The binder covers a patch made of a target loop and the helical stretches on either side of it, with small hydrophobic side chains and exposed backbone lying close to several charged residues. The target is a DUF6555 family protein from Pseudomonas sp. HR96, possibly just one domain of it, and the binder is an antibody Fv. Every structure here is a prediction, and each effect on binding is a computed judgment of that modelled interface rather than a measurement.

Target sequence: MSKKLYIISYHLHGQPKQFPIHTDQPLTESEAWHWAACDVGVARIPKSTRDKFEKMTKQTAGRFGITDVGYQVR

Starting design: VH: QVQLVESGGGLIQPGGSLRLSCAVSGFTFSSAAMTWVRQAPGKGLEWVSVIFKSGLTLYADSVVGRFTISRDNSKNTLYLQMNSLRAEDTAVYYCASNADPFMPPLYLEYWGQGTLVTVSS VL: DIQMTQSPSTLSASVGDRVTITCRASQSISDDLAWYQQKPGKAPKLLIYDASSLQSGVPSRFSGSGSGTEFTLTISSLQPDDFATYYCQQAYDLPSVTFGQGTKVDIK

Folding the sequences together gives this model.
Amino acid sequence: MSKKLYIISYHLHGQPKQFPIHTDQPLTESEAWHWAACDVGVARIPKSTRDKFEKMTKQTAGRFGITDVGYQVR
Amino acid sequence: QVQLVESGGGLIQPGGSLRLSCAVSGFTFSSAAMTWVRQAPGKGLEWVSVIFKSGLTLYADSVVGRFTISRDNSKNTLYLQMNSLRAEDTAVYYCASNADPFMPPLYLEYWGQGTLVTVSS
Amino acid sequence: DIQMTQSPSTLSASVGDRVTITCRASQSISDDLAWYQQKPGKAPKLLIYDASSLQSGVPSRFSGSGSGTEFTLTISSLQPDDFATYYCQQAYDLPSVTFGQGTKVDIK
Repeated sequence: MSKKLYIISYHLHGQPKQFPIHTDQPLTESEAWHWAACDVGVARIPKSTRDKFEKMTKQTAGRFGITDVGYQVR
Repeated sequence: QVQLVESGGGLIQPGGSLRLSCAVSGFTFSSAAMTWVRQAPGKGLEWVSVIFKSGLTLYADSVVGRFTISRDNSKNTLYLQMNSLRAEDTAVYYCASNADPFMPPLYLEYWGQGTLVTVSS
Repeated sequence: DIQMTQSPSTLSASVGDRVTITCRASQSISDDLAWYQQKPGKAPKLLIYDASSLQSGVPSRFSGSGSGTEFTLTISSLQPDDFATYYCQQAYDLPSVTFGQGTKVDIK
């Protein structure tokens, strides 16, 4: 099985944010940055865990004030 | 049924200020990206500004520093505060939105009918 | 900034004709391209997103193709309702959001 629960944390213009996601694949760093961008609203939510996350790199997300992206399995 | 209804357009002198409003119904406003697009008479479409669900805003270079986009989620209303208006700001201003989280937020699935702003001496 | 250039600027066509409109990006935008239709005195209407995906409620005679820098909108059999101006749009690299200059489709 199964889906895992991750807590993704980030800062938006220096303000701490966090939110949960469920996924059936181990989360990568680039995926965590994309999910942070989705939480901000600048990126679309993937239709499946196989959707590409390639557009939202650390540097690209930084232009929108997204920093300090982290994730922990729960 | 989705509706976007702009208001607040009118005739103003150069250097003046005007606030546009867009009343929204038919989708969850607080989750949508909200956009202003303008069209000068007889000309093409020009993106003006967007506000995302987080409150993050982006502006076209032609309006940055003069226009402020904002939203009031409790009233399902989008605003555009326009200051230091110039003749080249004369246009129909459209409120537009994307409410589908699986589409890029700047693809505009819903549009209002527009409100005319005329900047003239 | 990413410039979008449409061709032709205007075209004349008859009901039943196959119509093709081209949009060129000044740099690659992958498949991040939308097409809009606008009739006089009306707001634009989204037709195509992601270069080739048909928006709900849009007739199947509309199709989009292309990737990278060259994109086309095709109307397979022009109907009276299709006489309008068409715009392409990219939002690939925010805050760069640009529309093409438009292509007017007139009755011949």

Residues are numbered sequentially along each chain, not by an antibody scheme, and binder positions are marked VH or VL. At the start, CDR-H2 lies against target Asp39 to Val42 and Phe64, and CDR-H3 follows the target loop from Val42 to Lys47. VL Asp32 and Asp50 form salt bridges with target Arg44, while VL Asp93 pairs with target Arg63. Each round makes one or more swaps in the reference, which is the best design so far.

What happens when VH K53Y puts an aromatic ring into CDR-H2?

Computed binding goes down, so the starting design remains the reference. VH Lys53 rests against target Asp39 and Gly41. The tyrosine keeps that packing, adds target Val40 and hydrogen bonds to the backbone of target Cys38. Elsewhere, however, target Arg44 loses its salt bridge with VL Asp32 and its hydrogen bond with the backbone of VH Phe102. The local gains may not cover the lost salt bridge and the removal of a positive charge beside an aspartate.

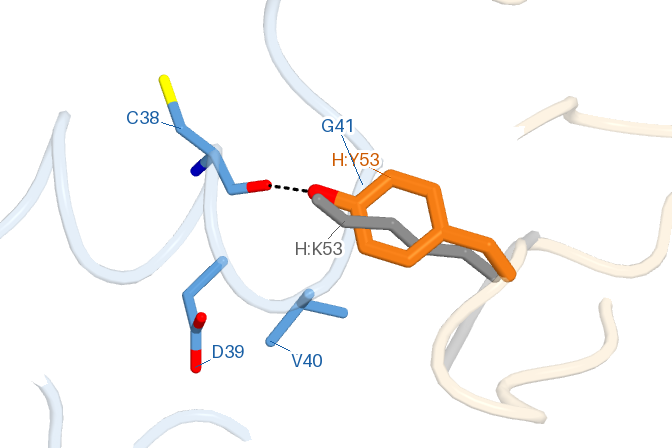
VH K53Y beside target Cys38, Asp39, Val40 and Gly41, with the old side chain in gray, the new one in orange and the target's residues in blue. Each close-up shows one of several predicted models, with close polar atoms joined by dashes; some don't hold up in repeat predictions, and the text doesn't count them.

How does the design respond to VL P95L in CDR-L3?

The modelled interaction gets stronger, and this design becomes the reference. VL Pro95 has no lasting contact with the target, whereas leucine reaches target Arg63 and Phe64, and neighboring VL Leu94 now also meets target Val42. The backbone hydrogen bond from VH Phe102 to target Arg44 disappears here too, so it seems dispensable. The likely benefit is extra nonpolar surface buried against the phenylalanine ring and the aliphatic stem of the arginine.

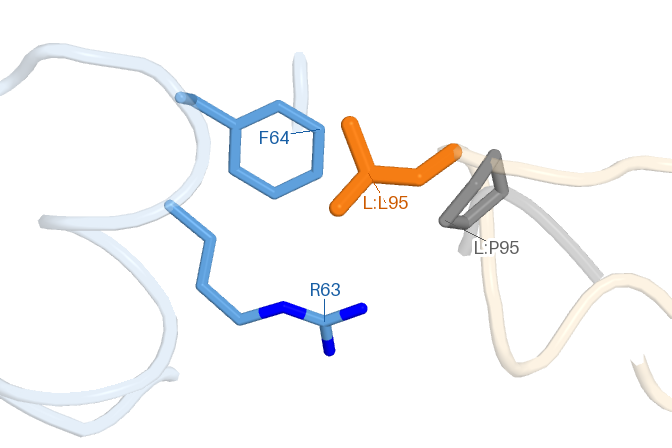
VL P95L with target Arg63 and Phe64.

What does VL Y92R do in the same loop?

Computed binding is essentially unchanged, and the swap is not kept. In the reference, VL Tyr92 only grazes target Glu54, while the arginine forms a salt bridge with it. The charges match, but an ion pair near solvent may do little more than repay the cost of shedding water and ordering a long side chain.

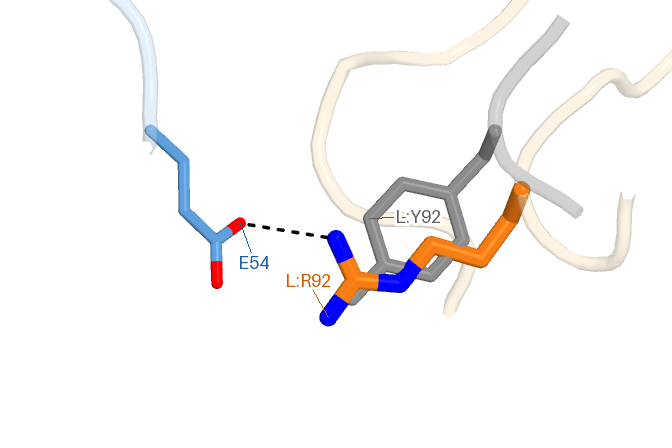
VL Y92R with target Glu54.

What follows when VH L56G removes a CDR-H2 side chain?

The variant is expected to be a much weaker binder and is set aside. VH Leu56 sits against target Val40 and Phe64, and with glycine there the binder cannot be placed on the target with confidence. That leaves no new contacts to interpret. Plausibly the leucine fills a hydrophobic space between the two target helices, which glycine would leave empty while also loosening the CDR.

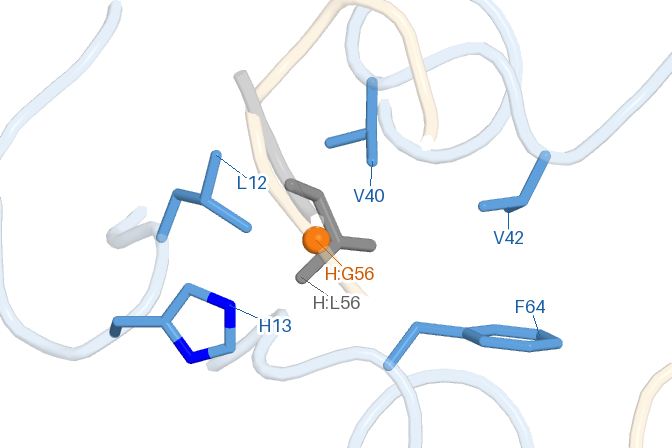
VH L56G near target Leu12, His13, Val40, Val42 and Phe64.

How does VH P105Y play out in CDR-H3?

It is predicted to destabilize the complex severely, and the reference stands. Both the proline and the tyrosine contact target Val42, so the contacts do not explain the drop. Proline restricts the backbone, and CDR-H3 may depend on that restraint, or the site may have too little room for a large ring.

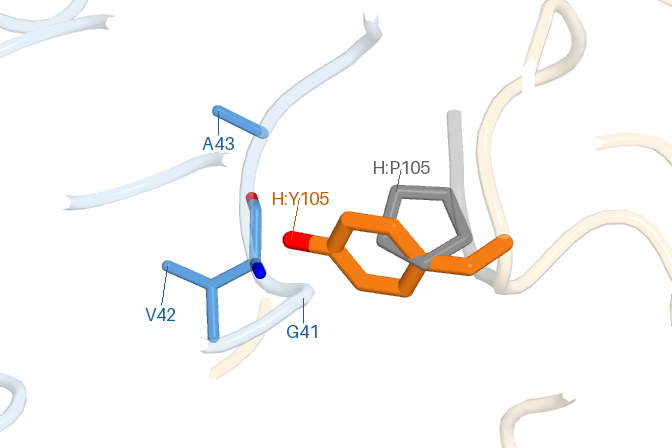
VH P105Y beside target Gly41, Val42 and Ala43.

What comes of making VH F102Y + VH L106A + VL Y92R together?

The combination outperforms the reference in silico, and all three swaps are carried forward. VH Tyr102 lies on target Ile45, Pro46 and Lys47, just as the phenylalanine does. VH position 106 has no stable target contact as either leucine or alanine, and VL Arg92 again pairs with target Glu54.

Because VL Y92R alone makes no clear difference, the gain probably involves one or both VH swaps, but their effects cannot be separated. A hydroxyl might suit a partly exposed ring, and a smaller residue might let CDR-H3 settle differently.

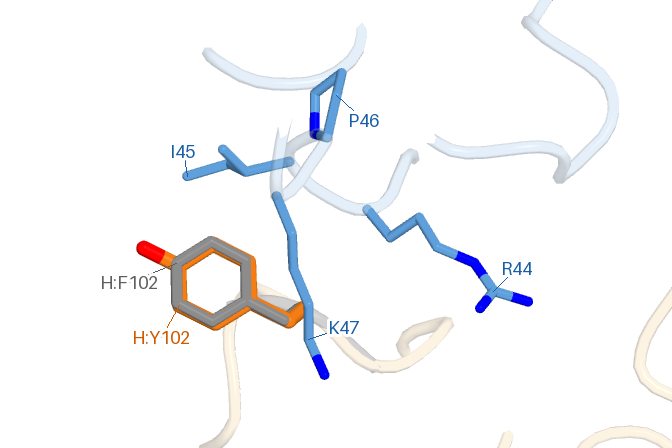
VH F102Y with target Arg44, Ile45, Pro46 and Lys47.

What is the effect of VH S54N in CDR-H2?

Computed binding falls sharply, so the serine stays. VH Ser54 nestles against target Val40 and hydrogen bonds to its backbone through both its own backbone and its hydroxyl. Asparagine retains the packing and the backbone pairing, but its side chain bonds to target Tyr10 instead. This suggests that a short hydroxyl fits the target backbone here in a way that a longer amide cannot, even with a new partner.

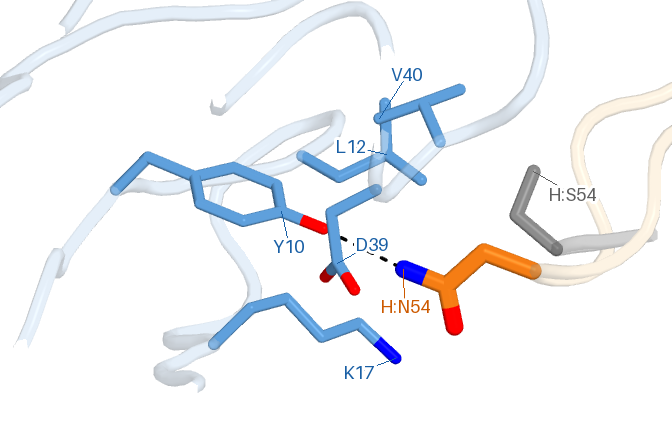
VH S54N among target Tyr10, Leu12, Lys17, Asp39 and Val40.

And what of VH P105L, an aliphatic side chain at this CDR-H3 position?

This design underperforms badly in silico and is dropped. Leucine touches target Val42, as proline and tyrosine do, so again the contacts offer no explanation. With both an aromatic and an aliphatic replacement faring poorly, the position seems to need proline's compact shape or backbone restraint more than a hydrophobic contact as such.

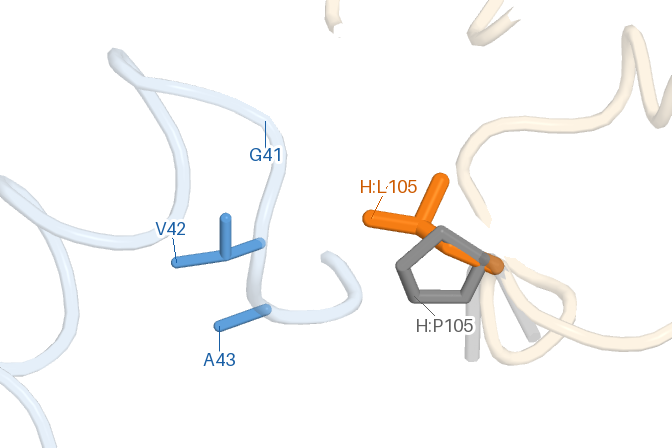
VH P105L beside target Gly41, Val42 and Ala43.

Where does VH L58P + VH P101S + VH Y102E lead?

The modelled interaction gets far weaker, and none of the swaps is kept. In the reference, VH Leu58 leans on target Phe64, VH Pro101 packs against target Ile45 and pairs with its backbone, and VH Tyr102 covers target Ile45 to Lys47. The variant has no reliable binding pose. A new proline could distort CDR-H2, serine could slacken CDR-H3, and glutamate takes away a broad packing surface, but the blame cannot be assigned to any one of them.

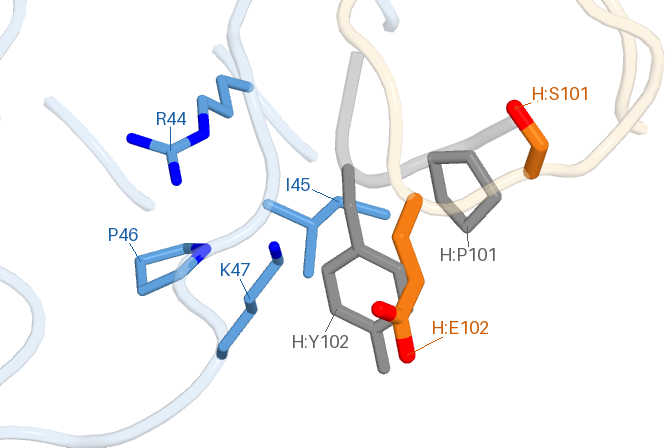
VH Y102E and VH P101S with target Arg44, Ile45, Pro46 and Lys47.

What does the single swap VH Y102G do?

It is expected to give a weaker binder, so the reference keeps its tyrosine. The ring lies across target Ile45, Pro46 and Lys47, whereas glycine only brushes target Arg44, Ile45 and Lys47. Aromatic rings pack well against proline and the carbon chain of lysine, and losing that cover probably accounts for the decline, perhaps along with added loop flexibility.

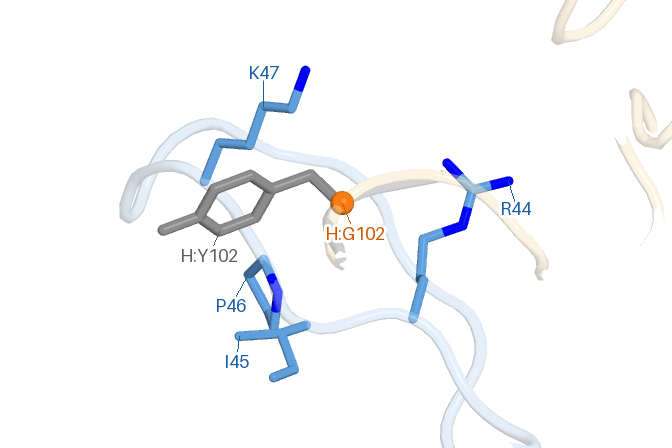
VH Y102G with target Arg44, Ile45, Pro46 and Lys47.

How does VH F52L + VL R92N + VL L94I fare?

Computed binding drops a long way, and the reference is unchanged. VH Phe52 covers target Gly41 and Val42, while leucine reaches only the valine. VL Asn92 gives up the salt bridge to target Glu54 and finds no regular partner, and VL Ile94 keeps the leucine's contacts with target Val42 and Phe64. A flat ring can lie close against a glycine, so its removal is a reasonable suspect, though this round does not isolate it.

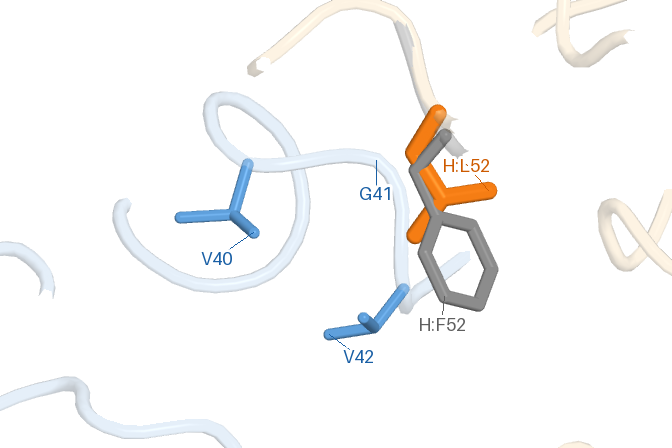
VH F52L with target Val40, Gly41 and Val42.

What happens when VH M103R adds a positive charge to CDR-H3?

The swap is predicted to stabilize the complex, and it enters the reference. Methionine and arginine alike make only glancing contact with target Arg44, so no new interaction accounts for the gain. Arginine may be better suited to an exposed position or may influence the shape of the loop, but both ideas are conjecture.

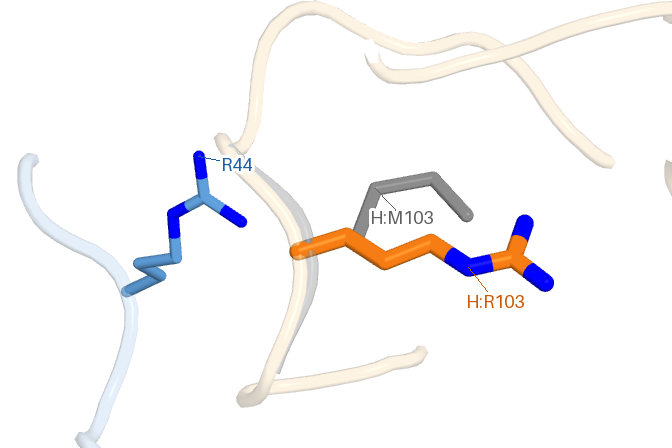
VH M103R near target Arg44.

What is the result of VH L56F + VH Y102N + VL D32Y?

The design is expected to be a far weaker binder and goes no further. VH Phe56 still meets target Phe64 but trades target Val40 for His13. VH Asn102 hydrogen bonds with target Arg44 and the backbone of Ile45, yet of the tyrosine's packing it retains only target Lys47. VL Tyr32 bonds to the backbone of target Glu54 in place of the salt bridge to Arg44.

In addition, VH Ser54 loses its backbone pairing with target Val40, and VH Leu58 comes away from target Phe64. The new hydrogen bonds apparently cannot offset such widespread disruption, whichever swaps cause it.

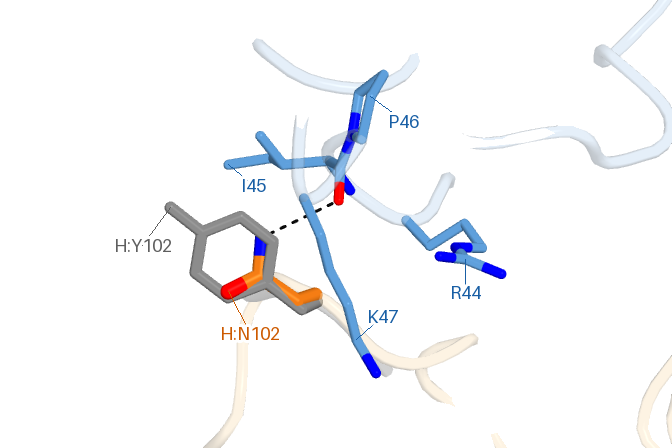
VH Y102N with target Arg44, Ile45, Pro46 and Lys47.

How does VH Y102G behave now that VH Arg103 is next to it?

The modelled interaction again gets weaker, and the tyrosine is retained. As before, packing on target Ile45, Pro46 and Lys47 gives way to faint contact with target Arg44, Ile45 and Lys47. The same outcome in both backgrounds supports the view that the ring contributes whether its neighbor is methionine or arginine.

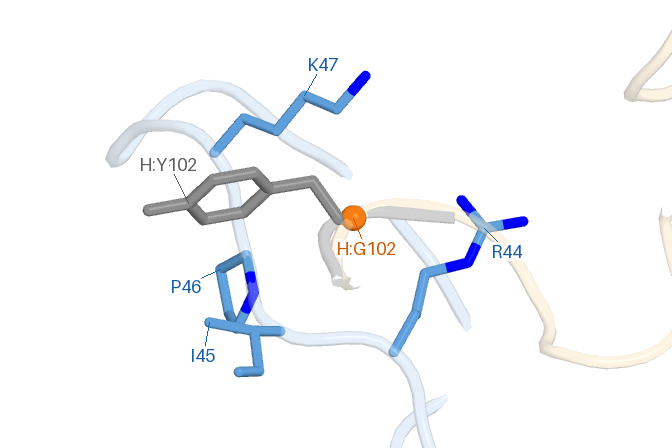
VH Y102G with target Arg44, Ile45, Pro46 and Lys47.

What does VH A99D bring to the early part of CDR-H3?

The variant performs about as well as the reference in silico and is not adopted. Neither alanine nor aspartate holds a contact with the target. Although the target loop carries positive charges, an acid without a partner within reach seems to gain nothing from them.

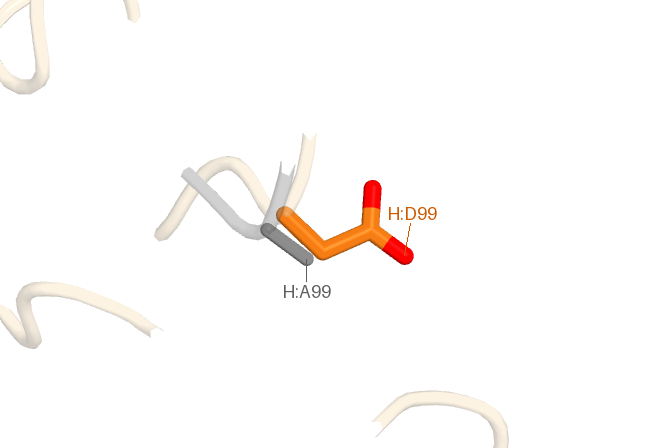
VH A99D, with no target residue close enough to be drawn.

What happens with VH F52I + VH P104W + VL R92N?

These swaps are predicted to destabilize the complex greatly, so the reference holds. VH Ile52 adds target Val40 to the contacts with Gly41 and Val42, and VH Trp104 adds target Ala43 to the proline's contact with Arg44. VL Asn92 loses the salt bridge to target Glu54 and merely skims Lys55.

Meanwhile VH Lys53 slips off target Asp39 and Val40, and VH Leu56 also loses Val40. The added contacts seem to come at the expense of how CDR-H2 sits, though no single swap can be held responsible.

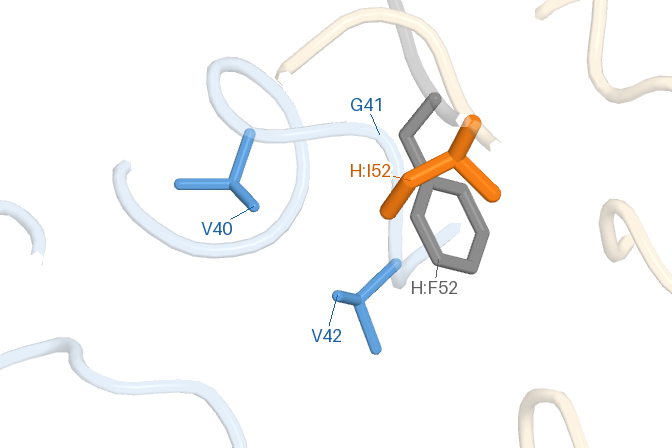
VH F52I with target Val40, Gly41 and Val42.

The best design overall carries VH F102Y + VH M103R + VH L106A + VL Y92R + VL P95L. It is expected to be a much stronger binder than the starting design, and its interface is modelled with confidence.

Final design: VH: QVQLVESGGGLIQPGGSLRLSCAVSGFTFSSAAMTWVRQAPGKGLEWVSVIFKSGLTLYADSVVGRFTISRDNSKNTLYLQMNSLRAEDTAVYYCASNADPYRPPAYLEYWGQGTLVTVSS VL: DIQMTQSPSTLSASVGDRVTITCRASQSISDDLAWYQQKPGKAPKLLIYDASSLQSGVPSRFSGSGSGTEFTLTISSLQPDDFATYYCQQARDLLSVTFGQGTKVDIK

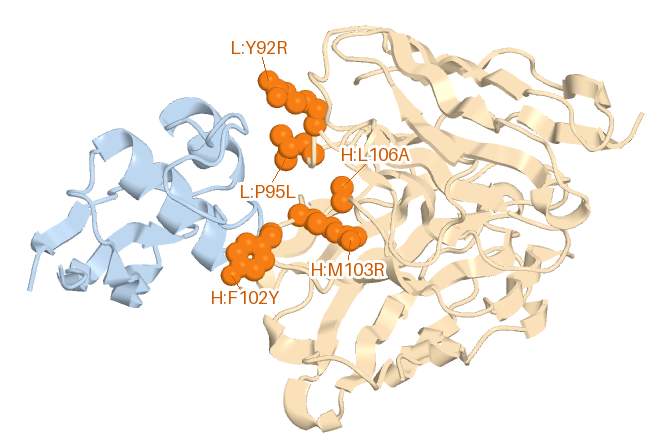
The whole final complex, with the target in pale blue, the binder in pale orange and the side chains that differ from the start as orange spheres.

So what does this target want from a binder?

The predictions favor close hydrophobic cover over target Val40, Val42 and Phe64. Single swaps support leucine at VH 56 and VL 95, and proline at VH 105. VH Phe52, VH Leu58 and VL Leu94 complete that cover, though they are only changed in combinations. Along target Asp39 and Val40, the models prefer lysine at VH 53 and a small serine at VH 54 that can bond to the backbone.

Over target Ile45 to Lys47, they favor an aromatic ring at VH 102, with VH Pro101 and Pro104 also lying against the loop. Arginine is preferred to methionine at VH 103, for reasons that remain unclear. The best model keeps VL Asp32 and Asp50 on target Arg44 and VL Asp93 on target Arg63, while the salt bridge from VL Arg92 to target Glu54 brings no clear predicted gain by itself.

The predictions argue against glycine at VH 56 or 102, larger side chains at VH 54 or 105, and swaps that add a contact while unseating CDR-H2 or the charge pairing around target Arg44.